# Substitutions in a minibinder against RsfS

The target is the bacterial ribosomal silencing factor RsfS: MQNRIDNITNSLDKNKAEGIEVFDLRAKNYFVEYAIIASSLGPRHTAALLNHLKDDLKPAEKFNNVDESGDWIVVDLGDILIHIMTPEYRVKYDMESFLSALATGKEGEDGEVL

The starting minibinder: NKRRLLRRVRITKRENGAEYVVELFYEERKGYIVIVKAGDKVIEVSNLGLFEAFDLIYKAKENPEEVVAEIEKEQ

A model of the two together, with the target as the first chain:
């Protein structure tokens, strides 16, 4: 497992992704064991990072699914999810708080609107 | 029984003190599920993809009453 995570994070870092974080979800009975999140500069960089992951990880890794929506790509390796998104999308969707809460079992949060 | 809570957001409207609770679940055969609780109302949307589910939560954090109205129209 750690070698696979290292291969993923090394590919992302080598290709100038930032804010790379790894979340261990094994204790939560989630459908994946790990989530990895990384920041891209925009849609073209997001797509480039995906292509580099394909080049660096295949054929050892099977890409079960790749979902794309604007500046957010999710790669499903079965037991690992990889999120590539801009810093703006990470803030908009509160992704770090979500993944951190999943990893620690604290799924609550509060908001207030006018 | 196999529905897993992933996220819960409590939203309070400053204007009138109205409270909403938005919950995200995952269930193997239903995909992502968003539940919006508004007083006694409990509104469920299932079979969502990840992006749809997170976008719905984002919209509810911005304007929860509008999201409730939209879901009710579609159901």
């Amino acid at each position: 497992m750690q070698n696979r995570i290292d291969n993923i994070t090394n590919s992302l870092d080598k290709n100038k992704a930032e804010g790379i974080e790894v979340f261990d979800l094994r204790a939560k009975n989630y459908f994946v064991e790990y989530a990895i999140i990384a920041s891209s500069l925009g849609p073209r960089h997001t797509a480039a990072l995906l292509n580099h992951l394909k080049d660096d990880l295949k054929p050892a890794e099977k890409f079960n699914n790749v979902d794309e929506s604007g500046d957010w790509i999710v790669v499903d390796l079965g037991d690992i999810l990889i999120h590539i998104m801009t810093p703006e999308y990470r803030v908009k969707y509160d992704m770090e708080s979500f993944l951190s809460a999943l990893a620690t079992g604290k799924e609550g949060e509060d908001g207030e609107v006018l | 029984n196999k529905r897993r809570l992933l996220r819960r957001v409590r939203i309070t409207k400053r204007e009138n003190g109205a409270e909403y609770v938005v919950e995200l679940f995952y269930e193997e055969r239903k995909g992502y599920i968003v539940i919006v609780k508004a007083g006694d109302k409990v509104i469920e949307v299932s079979n969502l993809g990840l992006f749809e589910a997170f976008d719905l939560i984002y919209k509810a954090k911005e304007n929860p009453e509008e999201v409730v109205a939209e879901i009710e129209k579609e159901q």

Every structure and binding outcome here was computed, and none was measured.

## K13L

K13, on the binder's first strand, lay against the target's V113 and hydrogen-bonded to the backbone of L114. Replacing it with leucine was predicted to improve binding, and this variant became the best design so far. L13 packed against target L114, while binder R10 and T12 gained backbone hydrogen bonds along the target's tail. A nonpolar side chain may have helped the two strands pair.

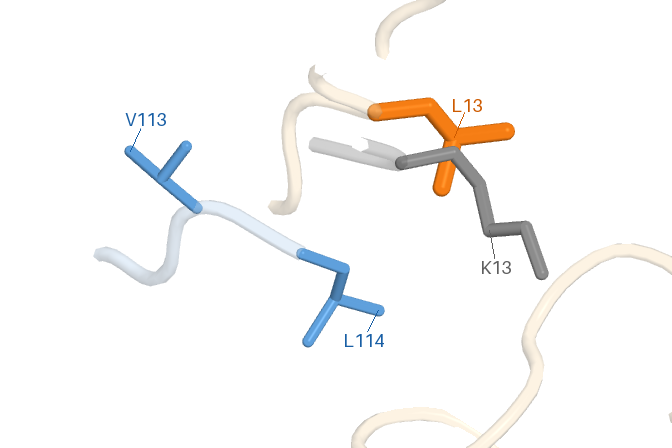
K13L near V113 and L114, with the old side chain gray, the new one orange and target residues blue. Here and below, any dashes link polar atoms that lie close in one sampled model; the text goes by what most predictions agree on, which may be fewer bonds.

## L50Y

L50, on the binder's first helix, rested on the target's V74. Tyrosine there ranked far lower and was dropped. The ring kept V74, reached the target's M95 and hydrogen-bonded to its H83, while binder R8 lost touch with target G108. The added contacts do not explain the decline.

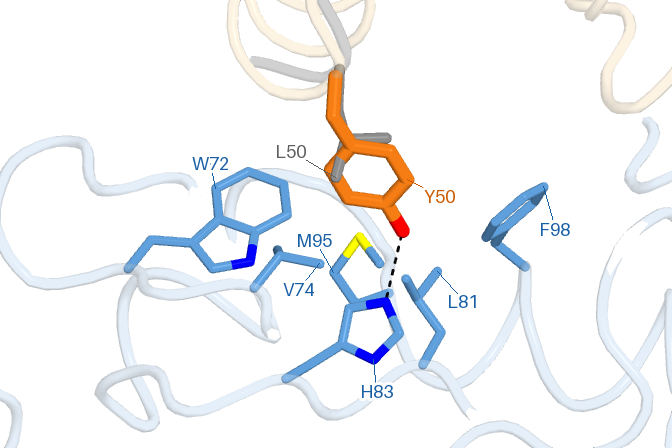
L50Y among target residues including V74, H83 and M95.

## R8K, L50I and F51K

In the binder, R8 paired with the backbone of target E107, L50 touched V74, and F51 covered D67, E68, S69, W72 and V74. Together, the substitutions were expected to hurt binding badly. K51 formed a salt bridge with D67, but I50 moved to W72 and F98, and K8 paired with G108 and D110. Binder L6 and R7 also lost their packing on target Y30 and F98, so the strand may have been unseated.

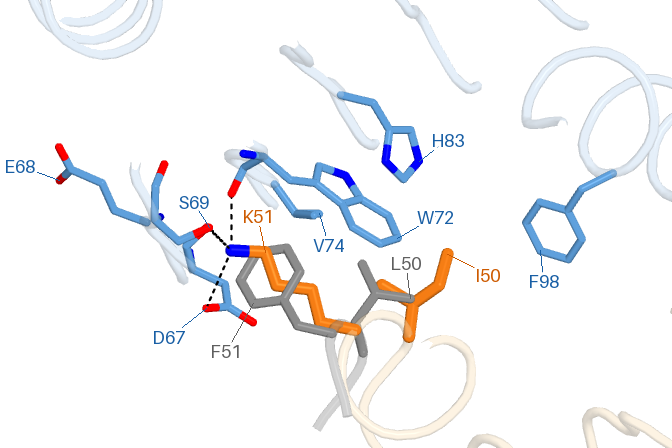
F51K and L50I with target residues including D67, W72, V74 and F98.

## Y32R

Y32, on the binder's third strand, only grazed the target's F31. The arginine variant ranked much lower. R32 grazed F31 too, but binder R8 and V9 lost contacts with the target's tail. The local contacts offer no clear cause.

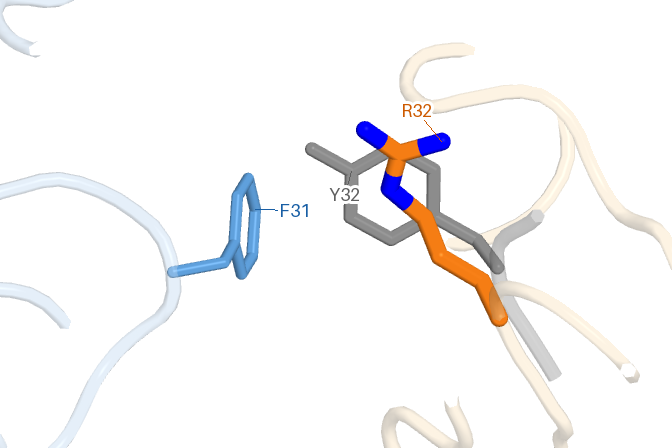
Y32R beside the target's F31.

## L5V, R14F and E62D

Binder L5 leaned on target E107, R14 touched V113 and paired with the backbone of L114, and E62 brushed L114. Predicted binding fell sharply with these substitutions. V5 moved to E109, neither F14 nor D62 held a steady contact, and binder R7 lost its salt bridge to target D110. A looser hold on the tail is a plausible cause.

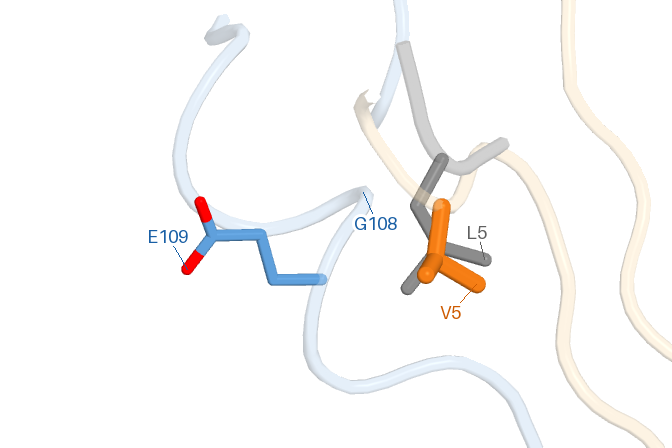
L5V near the target's G108 and E109, with the old binder laid onto the new pose.

## R4M, L5Y and F51L

Binder R4 hydrogen-bonded to the backbone of target N29, L5 touched E107, and F51 covered the patch around W72. This variant ranked lower. Y5 and L51 kept the same partners, but M4, whose side chain cannot donate a hydrogen bond, packed on Y30 instead. Binder R8 also let go of E107 and G108, and either loss could have contributed.

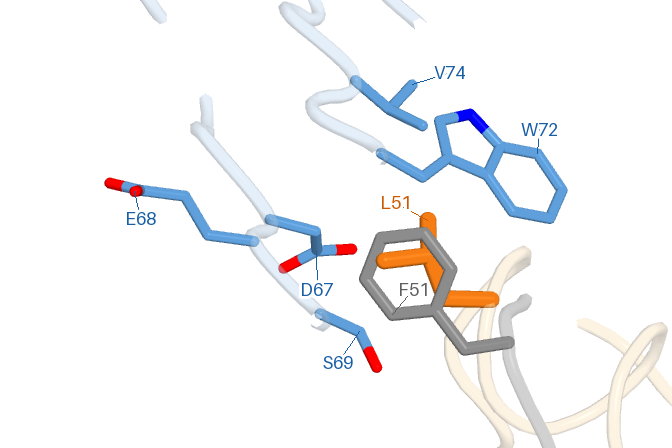
F51L against the target's D67, E68, S69, W72 and V74.

## R7K, R14M and F54H

The binder's R7 formed salt bridges with target D94 and D110 and lay on F98. R14 held the tail's end, and F54 nestled among W72, Y93, M95 and F98. The combination was predicted to impair binding severely. M14 kept its backbone pairing, but K7 held only the backbone of Y93, and H54 lost M95. The missing salt bridges and a more polar ring in a hydrophobic site are both plausible causes.

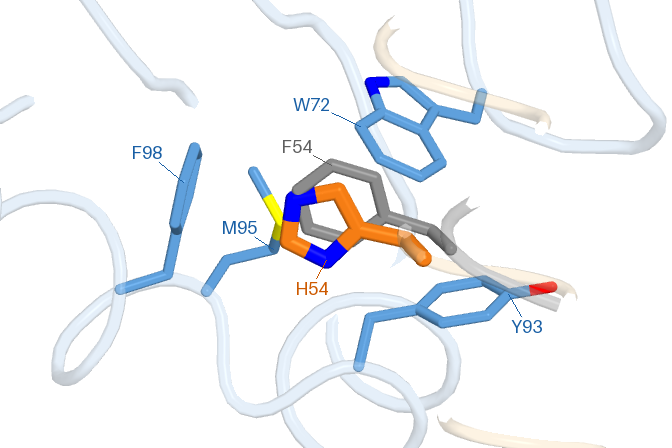
F54H among the target's W72, Y93, M95 and F98.

## L50Y, F51K and Y58F

Along the binder's helix, L50 touched target V74, F51 covered the patch from D67 to V74, and Y58 lay against K92 and Y93. These substitutions were expected to help, and all were carried forward. Y50 packed on V74, L81 and H83 and hydrogen-bonded to H83, while F58 kept the old partners. K51 lay along W72 and V74, with a salt bridge to D67 and hydrogen bonds to S69 and the W72 backbone.

Lysine seems suited to this patch, offering a nonpolar stem and a charged tip. Yet L50Y and F51K had each appeared in a much poorer variant, so the benefit probably depended on the combination.

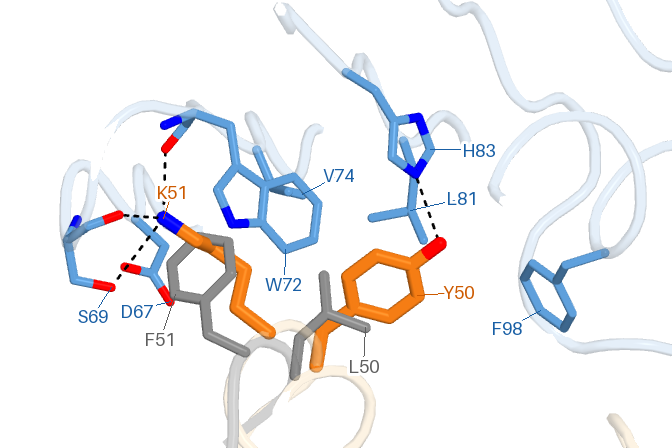
F51K and L50Y with target residues including D67, S69, W72, L81 and H83.

## E52K and I71V

Neither E52 on the binder's first helix nor I71 on its second steadily touched the target. Changing both ranked far lower. The complex could not be modelled with confidence, leaving no contacts to interpret.

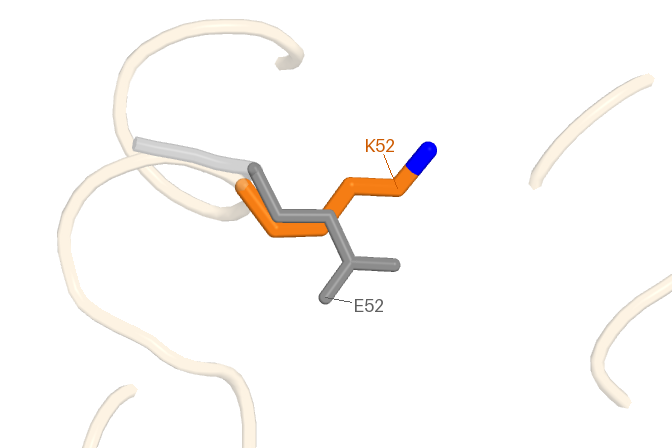
E52K, with no target residue close enough to draw.

## G49T

G49, in the loop before the binder's first helix, had no lasting contact with the target. Threonine left the ranking essentially unchanged and was not kept. It just brushed the target's D67, apparently too lightly to matter.

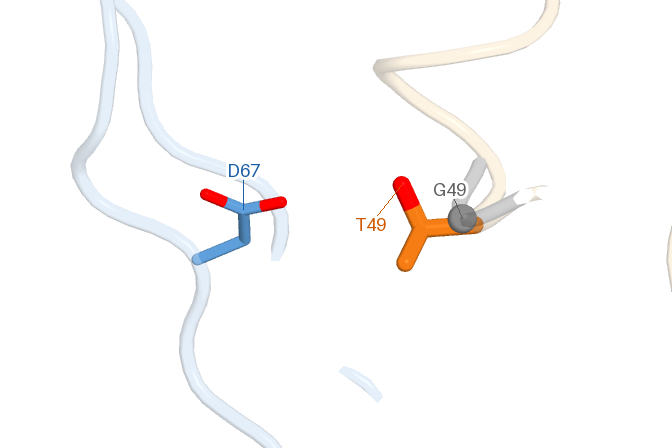
G49T near the target's D67.

## T12L and K51S

Binder T12 paired with the backbone of target E112 and L114, while K51 engaged D67, S69, W72 and V74. The pair was expected to hurt binding considerably. L12 preserved the backbone pairing. S51 hydrogen-bonded to D67 and touched W72, but lacked the salt bridge and V74 contact, and binder K61 lost its bridge to target D94. Serine may be too short, though it was not tested alone.

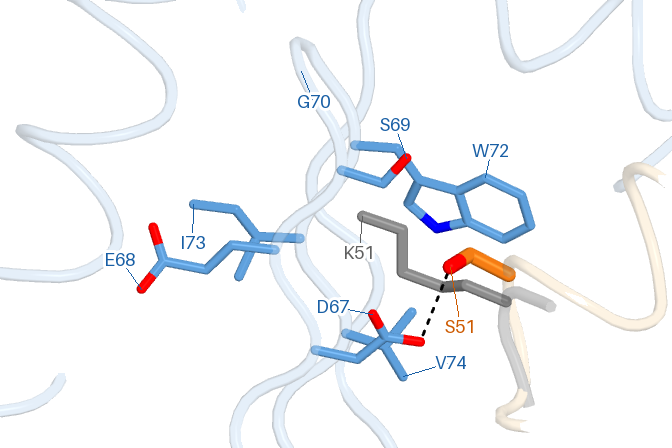
K51S with target residues including D67, S69, W72 and V74.

## E52K

Binder E52, with no steady partner on the target, was now changed by itself. The variant ranked far below the best design so far. K52 found no partner either, but binder R8 shifted along the tail, and L24 and F58 lost target F98 and K92. The charge reversal may have acted indirectly, perhaps by disturbing the binder's helix.

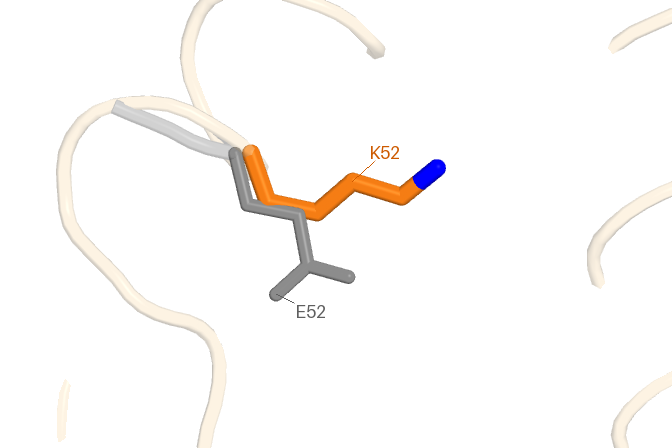
E52K alone, with no target residue within drawing range.

## I11Y, K51L and F58E

In the binder, I11 touched target L114, K51 bridged to D67, and F58 lay on K92 and Y93. A large loss of binding was predicted for this set. Y11 added contact with E112, but L51 only packed, forming no polar bonds, and E58 kept only Y93. Binder K61 also lost D94 and E112. Fewer charge pairs and the missing ring at 58 may both have mattered.

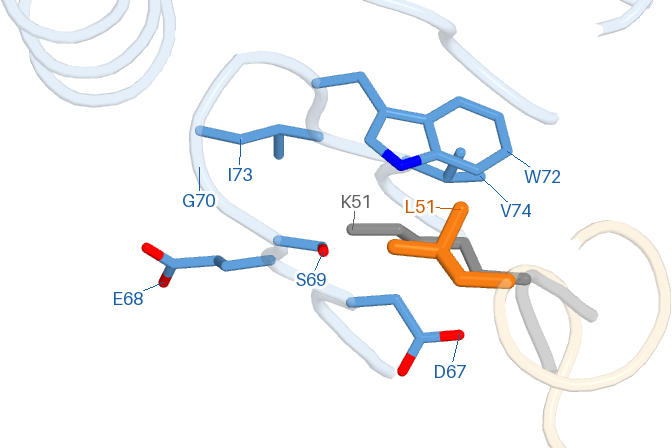
K51L with target residues including D67, E68, W72 and V74.

## L6K

The binder's L6 sat against the target's Y30, F98 and L102. Lysine here was predicted to impair binding drastically, and no reliable arrangement of the complex emerged. Burying a charge among these hydrophobic side chains was probably too costly.

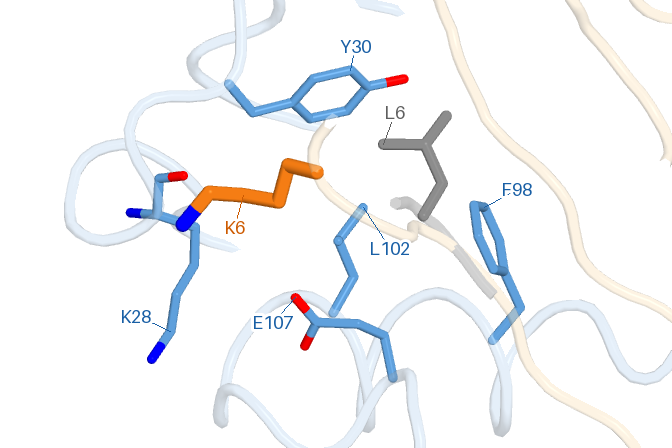
L6K near the target's Y30, F98 and L102, with the variant laid onto the earlier design's pose.

## R7E, K51R and F54Y

Binder R7 bridged to target D94 and lay on F98, K51 bridged to D67, and F54 touched M95 and F98. This variant ranked much lower, and its placement on the target was uncertain. Glutamate at 7 could repel D94, but the bulkier side chains at 51 and 54 may share the blame.

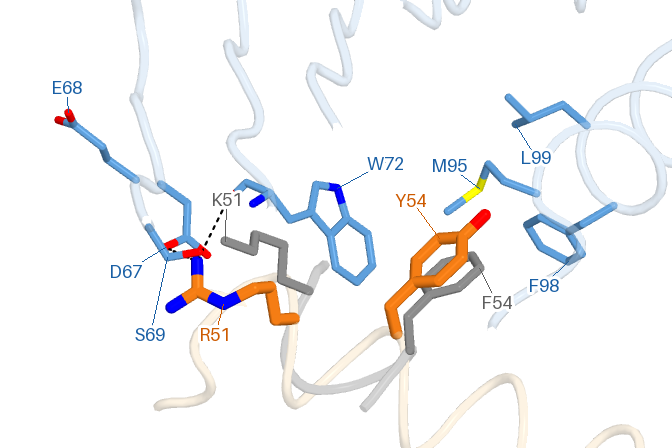
K51R and F54Y with target residues including D67, W72, M95 and F98.

## Y26V and A60L

Y26, on the binder's second strand, packed against target F31, while helix residue A60 had no steady target contact. Their replacement was predicted to improve binding, and both substitutions were kept. V26 barely reached F31 and L60 made no steady contact, but binder Y50 now met F31. Valine may have made room for that contact, or leucine may have firmed up the binder's fold.

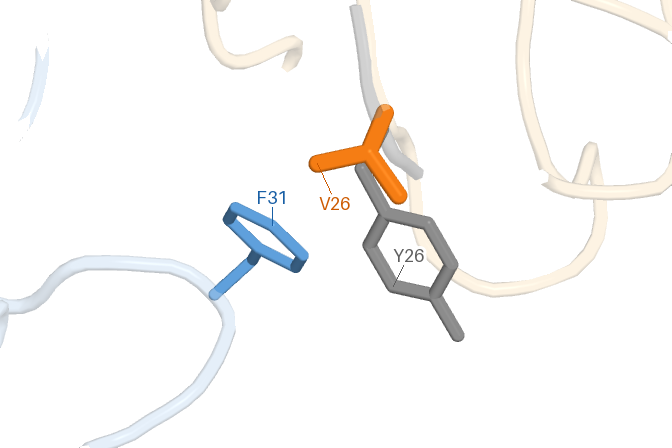
Y26V beside the target's F31.

## R8Y and I11E

Binder R8 touched target G108 and hydrogen-bonded to its backbone, and I11 packed on L114. These substitutions were expected to hurt substantially. Y8 kept the packing without the hydrogen bond, E11 had no steady partner, and binder V9 and R10 lost their hold on target E112. Less positive charge beside an acidic tail may have loosened the pairing.

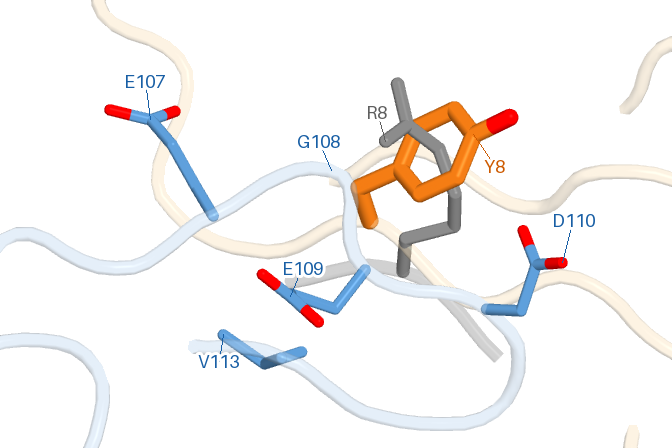
R8Y along the target's tail, including E107, G108 and E109.

## What RsfS wants from a binder

The best design overall carried K13L, Y26V, L50Y, F51K, Y58F and A60L. It ranked far higher than the start, with a confidently predicted interface.

Its sequence: NKRRLLRRVRITLRENGAEYVVELFVEERKGYIVIVKAGDKVIEVSNLGYKEAFDLIFKLKENPEEVVAEIEKEQ

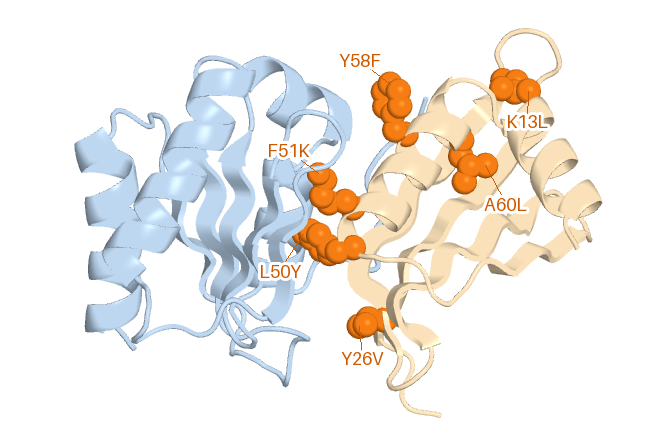
The final complex, with the target pale blue, the binder pale orange and the changed side chains as orange spheres.

The predictions favor a binder that grips with both a strand and a helix. On the strand, positions 10 and 12 pair with the backbone of the target's tail. Position 6 needs a hydrophobic side chain for target F31, F98 and L102, and leucine is preferred to lysine at 13. Arginine appears to suit 7, where it bridges to D94 and E112.

On the helix, they favor Y50, K51 and F58 together: tyrosine reaching target H83, a long positive side chain crossing W72 to D67, and a ring against K92 and Y93. Binder F54 fills the hydrophobic site around M95 and F98, with D55 and K61 adding polar links. V26 and L60 were favored as a pair, despite hardly touching the target.

The clearest substitutions to avoid are L6K, Y32R, E52K and L50Y without its partners. Evidence from combined changes also cautions against acidic residues at 7, 11 or 58, serine or leucine at 51, and more polar rings at 54.